The target is the small ribosomal subunit protein bS20 from Bacillota.

Target sequence: MANIKSQKKRILTNAKSNDINTARRTRVKNLTKEFMTFIEAKDIAGAEAKLPELVSELMSSDIMHKKSSSRKIAYASRLLDELKKQA

Starting binder sequence: SNGYLYWVNGFPYFDKKKGRWMLDLNVFPVKMSSSYDFREEMDEDALLDLKDIEEEIKSKGLDIDPEDLKKLKKAIKTIEKALEEVREEKANQ

Folding the sequences together gives this model.
Amino acid sequence: MANIKSQKKRILTNAKSNDINTARRTRVKNLTKEFMTFIEAKDIAGAEAKLPELVSELMSSDIMHKKSSSRKIAYASRLLDELKKQA
Amino acid sequence: SNGYLYWVNGFPYFDKKKGRWMLDLNVFPVKMSSSYDFREEMDEDALLDLKDIEEEIKSKGLDIDPEDLKKLKKAIKTIEKALEEVREEKANQ
């Protein structure tokens, strides 16, 4: 009956991973909201300054798979490009 | 055209207090003037994101909280409706 040590290790690992993932989810959400606020305000300089932070977090995030992260980055880039065309 | 585009995020996660899988789903409406072609393209991408989240849940067998699954299905219908409206406006141009 070696399952008790294995179960305890999984519980501890899950707790640490949940804390890290919660922080990463919160950071992605905050960066997204900040970027979208600049887009809605038509603030190109603000959106350009924020985009690298959002992209960096999306690229480094383990909380979503690579395909979803890539699509989000493209989506954000296309919003900014469209705003620039309207200027 | 005026209206909303939709940025969507969906993060399946295990909630240690509830002992079950949850979905942290966010749908951010973005008010932006744009062509109907651009809006259609962006709405299609948002819908693909939601469908991919739904497929990930199914393929991994995640027992997601039913209330969060309801929010996901509502978000899909919201984007589908937005896409239908853009396509109708394009057909009337």

All structures and effects described here come from computational comparisons of modelled complexes, not from measurements.

The binder mutations Val8Met, Phe14Glu and Met42Asp are together predicted to impair binding severely relative to the starting design, which remains the reference. In the first helix, Met42 lies against the target's Tyr75, Arg78 and Leu79; aspartate retains only Arg78, through a salt bridge. On the first strand, Met8 preserves a backbone hydrogen bond to target Lys72, while Glu14 loses one to target Asn18. An ion pair may be poor compensation for lost nonpolar contact.

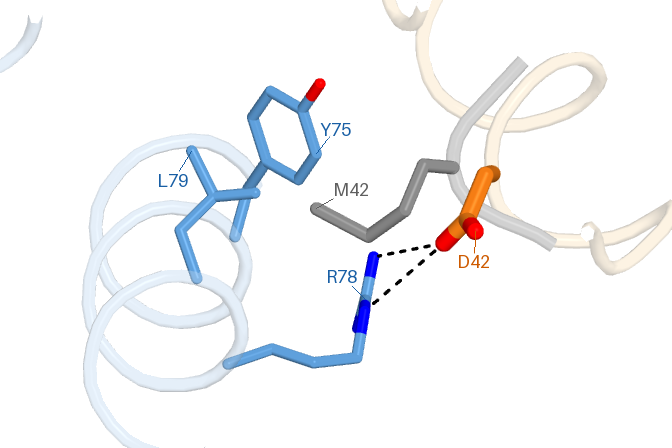
Met42Asp beside target Tyr75, Arg78 and Leu79, with the old side chain gray, the new one orange and target residues blue. In every panel, a dashed line is a polar contact in that particular model; the text follows the consensus of the predictions, so the two can differ.

The mutant Tyr6Met, Asn9Tyr, Tyr13Asp, Val30His is predicted to be damaging. Tyr9 reaches beyond the target's Lys72 to Val28, Thr32 and Met64, and His30 gains a hydrogen bond to target Glu40. However, position 6 loses its backbone hydrogen bond to target Tyr75, and position 13 trades packing against target Arg25 for a hydrogen bond to Asn18. Salt bridges to both target Arg25 and Arg78 also disappear, so the losses may outweigh the gains.

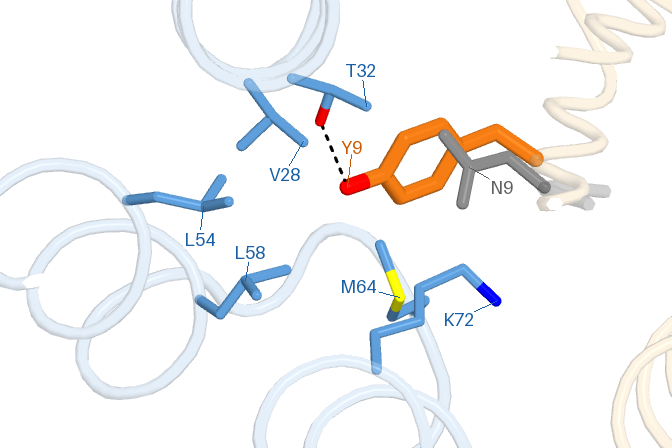
Asn9Tyr with target Val28, Thr32, Met64, Lys72 and neighboring residues.

Combining Tyr13Phe, Lys16Ala and Phe38Val is predicted to destabilize the complex. Phe13 still meets target Arg25, but Ala16, in a loop, gives up a salt bridge to target Asp19. In the helix, Phe38 spans the target's Arg78, Leu79 and Glu82, whereas the shorter valine reaches only Glu82. Either loss could contribute.

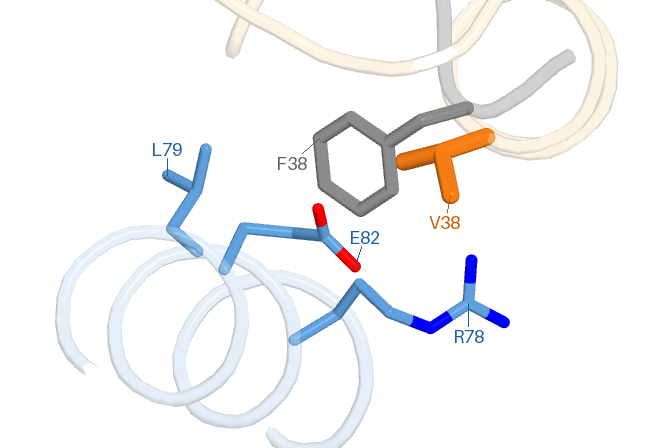
Phe38Val beside target Arg78, Leu79 and Glu82.

Tyr6Leu, Glu41Tyr, Met42Trp and Asp45Tyr are jointly predicted to be highly damaging. The new aromatic rings on the helix all touch the target, but both acidic partners of target Arg78 are gone, and position 42 no longer reaches that arginine. Leu6 also loses the backbone hydrogen bond to target Tyr75. Added bulk apparently does not replace these interactions.

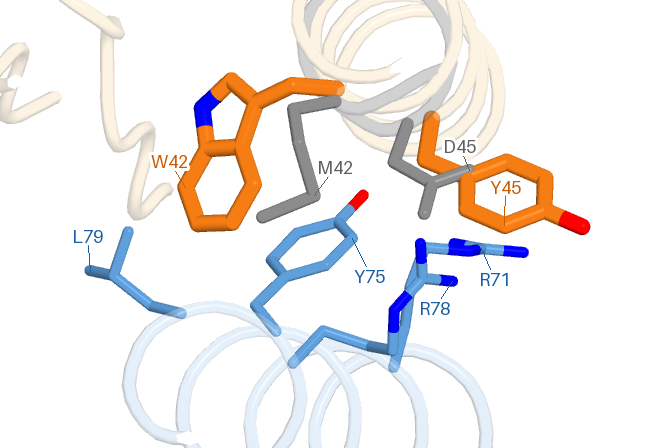
Met42Trp and Asp45Tyr with target Arg71, Tyr75, Arg78 and Leu79.

With Asp45Glu, Ala46Thr and Asp52Val, binding is predicted to improve, and this mutant becomes the reference. Asp45 pairs with target Arg78; glutamate, one methylene longer, instead forms a salt bridge and a backbone hydrogen bond with target Arg71. Thr46 grazes target Tyr75, while Val52 surrenders salt bridges to the target's Lys67 and Arg71. Glu45 may take over the pairing with Arg71, though its contribution is not isolated.

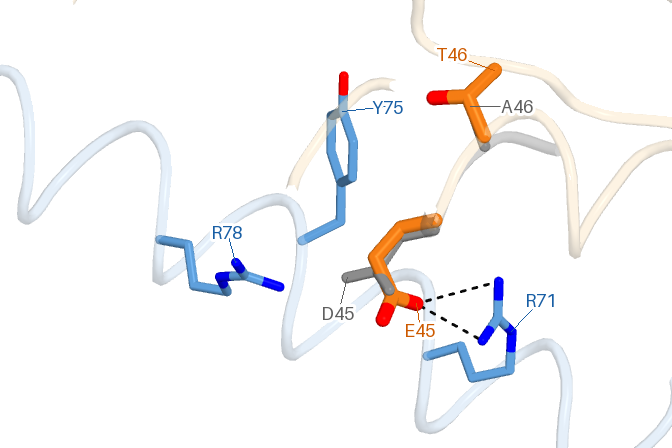
Asp45Glu and Ala46Thr near target Arg71, Tyr75 and Arg78.

Leu5Ser, Tyr6Phe, Glu41Leu and Glu56Phe are predicted to impair binding greatly, leaving no reliable model of the complex. In the reference, Glu41 pairs with target Arg78 and Tyr6 makes its backbone hydrogen bond to target Tyr75, while Leu5 and Glu56 make only glancing contact. Leucine cannot form the salt bridge, but these contacts alone do not explain so large an effect.

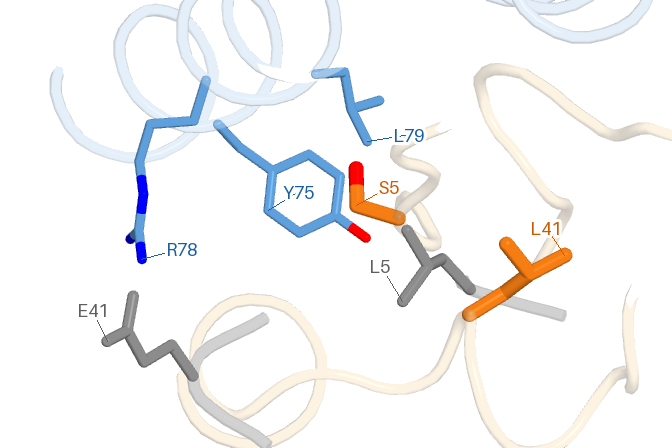
Glu41Leu and Leu5Ser, overlaid on the reference pose, with target Tyr75, Arg78 and Leu79.

Destabilization is predicted for Asn9Pro, Glu45Asn and Glu56Arg. Positions 9 and 56 touch the target only lightly before and after. The clearest change is at 45, where neutral asparagine loses both the salt bridge and the hydrogen bond to target Arg71. Proline, which lacks a backbone NH, may also disturb the first strand.

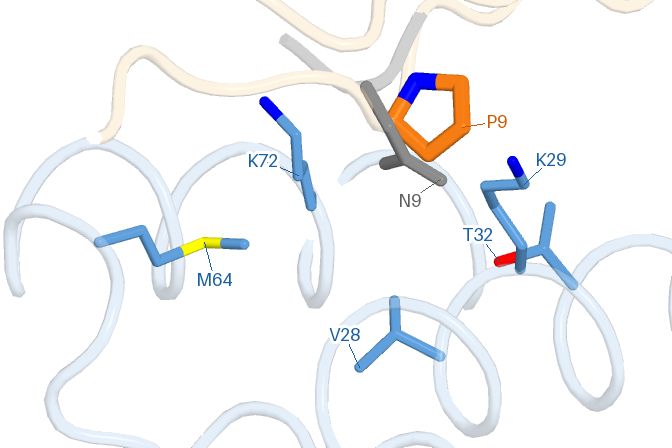
Asn9Pro with target Val28, Lys29, Thr32, Met64 and Lys72.

The mutant Phe11Leu, Tyr13Asp, Val30Tyr is predicted to be very damaging and yields no dependable binding mode. The reference's Phe11 rests among the target's Arg25, Val28, Ile63 and Met64, with Tyr13 also against Arg25. Removing both rings plausibly weakens this end of the strand, while tyrosine at 30 may crowd target Met36.

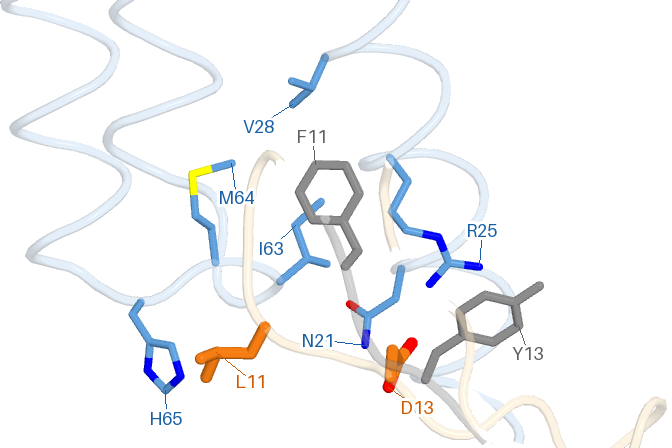
Phe11Leu and Tyr13Asp, superimposed on the reference pose, near target Arg25, Val28, Ile63 and Met64.

Leu5Val, Phe38Trp, Leu48Lys and Asp49Lys are predicted to destabilize the complex sharply, and its arrangement becomes uncertain. Leu48 normally lies along target Arg71, and Asp49 pairs with both target Arg71 and Lys72. Two lysines here would face positive charges and probably be repelled. Tryptophan may also fit poorly where Phe38 covers target Leu79.

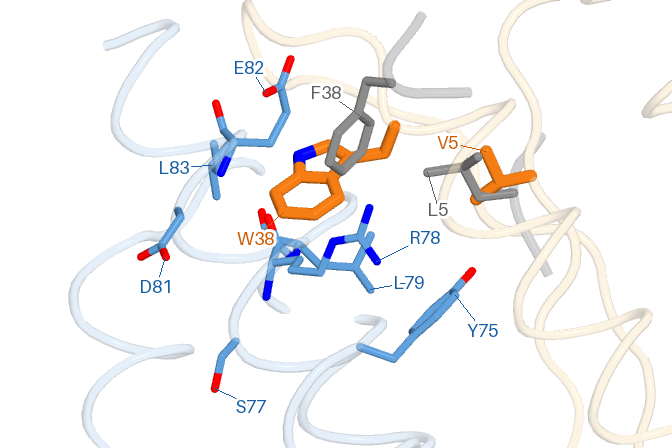
Phe38Trp and Leu5Val, placed on the reference pose, with target Tyr75, Arg78, Leu79, Glu82 and their neighbors.

For Phe11Met, Lys31Tyr, Met42Val and Asp49His, the prediction is again greatly impaired binding, with no trustworthy placement. Several separate contacts are at stake: Phe11 against target Ile63 and Met64, the backbone hydrogen bond from Lys31 to target Glu40, Met42 against target Tyr75 and Leu79, and the salt bridges of Asp49. No single mutation can be blamed.

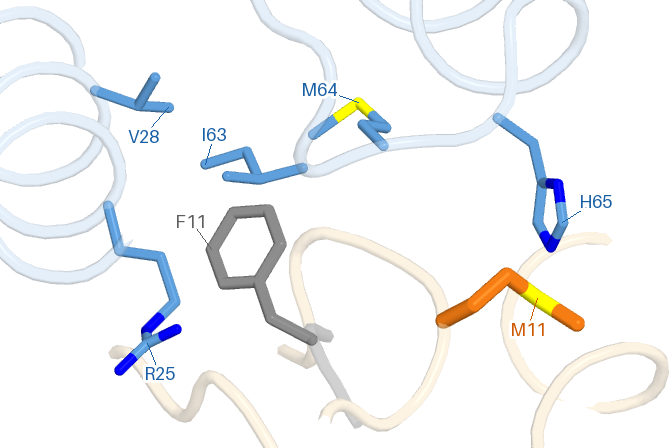
Phe11Met, overlaid on the reference pose, among target Arg25, Val28, Ile63, Met64 and His65.

Lys16Arg, Asp24Tyr, Lys31Val and Phe38Leu together are predicted to be severely damaging, and the binder finds no convincing position. Lys16 is peripheral in this reference, but Asp24, on the second strand, pairs with the target's Arg25 and Lys29. Tyrosine removes that charge, while leucine at 38 probably covers less of the target helix than phenylalanine does.

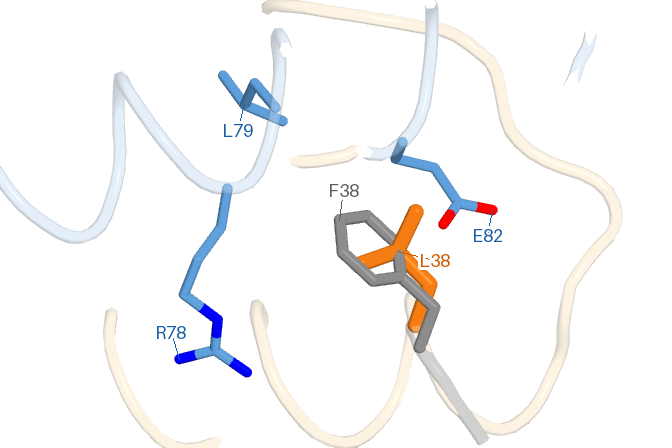
Phe38Leu, superimposed on the reference pose, beside target Arg78, Leu79 and Glu82.

The single mutation Trp7Met is predicted to be advantageous and is carried into a new reference. From the first strand, methionine keeps tryptophan's contacts with the target's Thr32, Met36, Lys72, Tyr75 and Ala76, giving up Leu58. On the second strand, Phe28 gains contact with target Lys33 and Met36, and Val30 with target Ile39, although Lys31 loses its hydrogen bond to target Glu40. A slimmer, flexible side chain may let the strands settle more closely against the target.

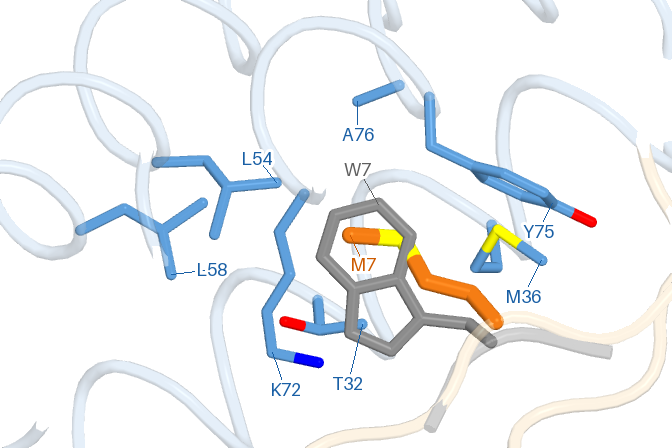
Trp7Met among target Thr32, Met36, Leu58, Lys72, Tyr75 and Ala76.

Phe11Asn, Phe38Arg, Glu41His and Leu48Lys are predicted to impair binding drastically, with no well-defined complex. Three hydrophobic side chains, resting on the target's Met64, Leu79 and Arg71, become polar or charged. Arg38 and Lys48 would also sit near target arginines, so lost packing and repulsion may both contribute.

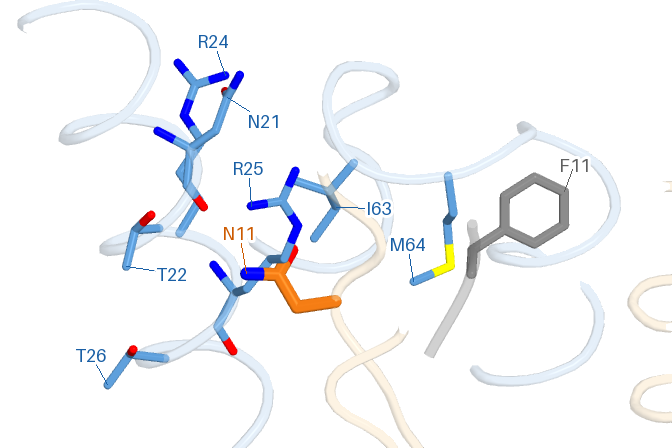
Phe11Asn, placed on the reference pose, near target Arg25, Ile63, Met64 and surrounding residues.

A large destabilization is predicted for Phe11Tyr, Asp15Glu and Glu41Trp. Tyr11 adds the target's Arg25 and Ile63 to the existing Met64 contact, and position 15 makes no lasting contact in either form. Trp41 exchanges a salt bridge with target Arg78 for packing against Ala74, Tyr75 and Arg78. The broader contacts do not explain the result, though burying a hydroxyl at 11 could be costly.

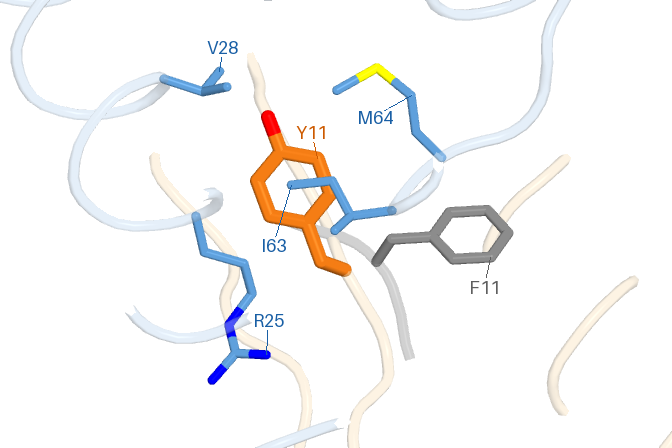
Phe11Tyr with target Arg25, Val28, Ile63 and Met64, the old binder overlaid on the new pose.

The mutant Phe11Trp, Tyr13Phe, Phe38Lys, Glu45Asp is predicted to be strongly damaging, and no reliable arrangement emerges. Tryptophan may be too large beside target Met64, and lysine replaces the ring at 38 with a positive charge near target Arg78. Position 45, which lies against target Tyr75 in this reference, is also shortened.

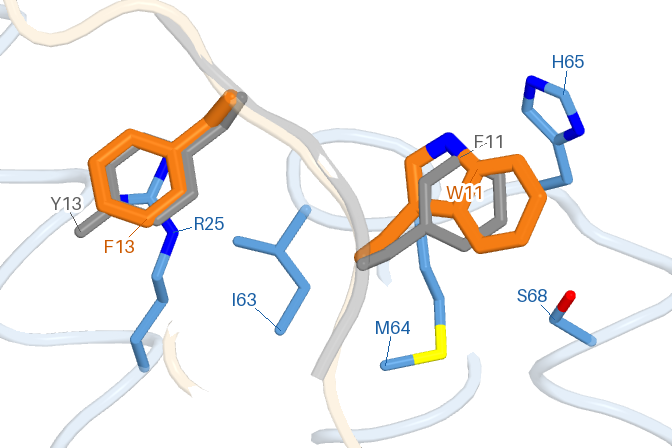
Phe11Trp and Tyr13Phe, superimposed on the reference pose, near target Arg25, Ile63 and Met64.

Asp24Glu, Val30Ala, Ser34Ala and Glu41Arg are predicted to stabilize the complex, making this mutant the reference. Asp24 now only skims target Arg25, whereas the longer glutamate forms a salt bridge with it. Ala30 keeps the target's Met36 and Glu40 but releases Ile39, and neighboring Lys31 regains its backbone hydrogen bond to Glu40, perhaps because the strand can approach more closely. Ala34 loosens contact with target Glu82. Arg41 lies against target Arg78 despite their like charges, so the former salt bridge appears dispensable, although arginine itself need not be beneficial.

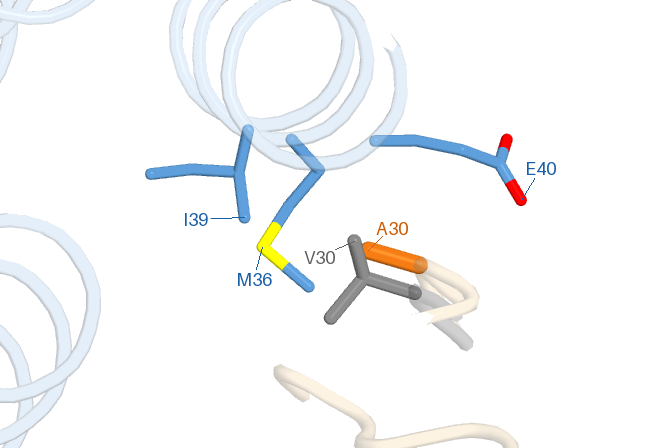
Val30Ala beside target Met36, Ile39 and Glu40.

Ala30Leu, Lys31Tyr and Asp49Ala are predicted to impair binding heavily, and the binder shifts on the target. Positions 30 and 31 lose their hold on target Met36 and Glu40. Ala49 forfeits the salt bridges to target Arg71 and Lys72 and instead meets target Ile11, far from its former partners. Losing anchors on both strand and helix probably permits the displacement.

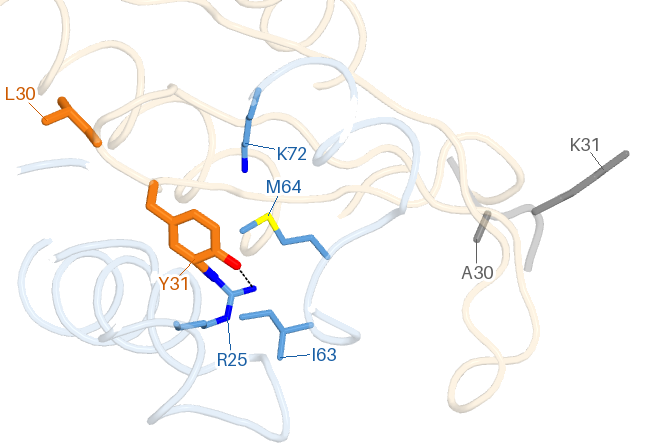
Ala30Leu and Lys31Tyr with target Arg25, Ile63, Met64 and Lys72, the old binder overlaid on the new pose.

The best design overall carries Trp7Met, Asp24Glu, Val30Ala, Ser34Ala, Glu41Arg, Asp45Glu, Ala46Thr and Asp52Val. It is predicted to bind far better than the starting design, through a confidently modelled interface.

Final binder sequence: SNGYLYMVNGFPYFDKKKGRWMLELNVFPAKMSASYDFRERMDEETLLDLKVIEEEIKSKGLDIDPEDLKKLKKAIKTIEKALEEVREEKANQ

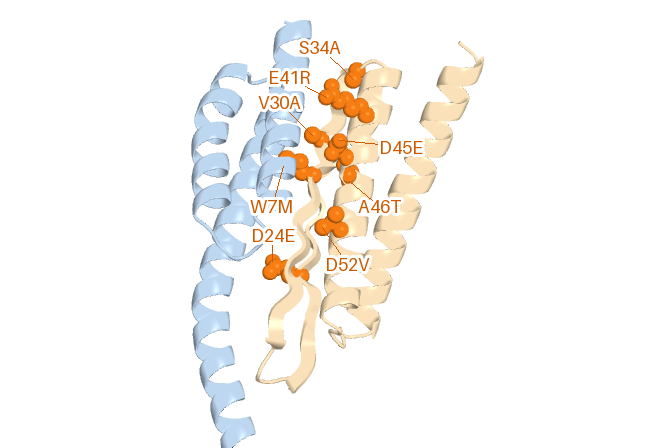
The final complex, with the target pale blue, the binder pale orange and side chains that differ from the start as orange spheres.

For this target, the predictions favor nonpolar packing from two strands and a helix, flanked by acidic side chains. Methionine is preferred to tryptophan at binder position 7, between target Met36 and Tyr75, and this is the only preference tested alone. Elsewhere, the evidence from combined mutations supports Phe11 against target Ile63 and Met64, Tyr13 against Arg25, Phe38 and Met42 over Arg78 and Leu79, and Leu48 along Arg71. Binder Phe28 and Met32, never varied, extend the packing to target Thr32 and Leu83.

The favored charges are the binder's Glu24 facing target Arg25, Glu45 facing Arg71, and Asp49 facing Arg71 and Lys72; acids at binder positions 41 and 52 appear optional. The predictions also favor a small residue at 30 and retention of the backbone hydrogen bonds made by binder Tyr6, Val8, Lys31 and Ser33. They argue against replacing Phe11, Phe38 or Met42, placing positive charge at 38, 48 or 49, and adding aromatic bulk merely to enlarge the interface.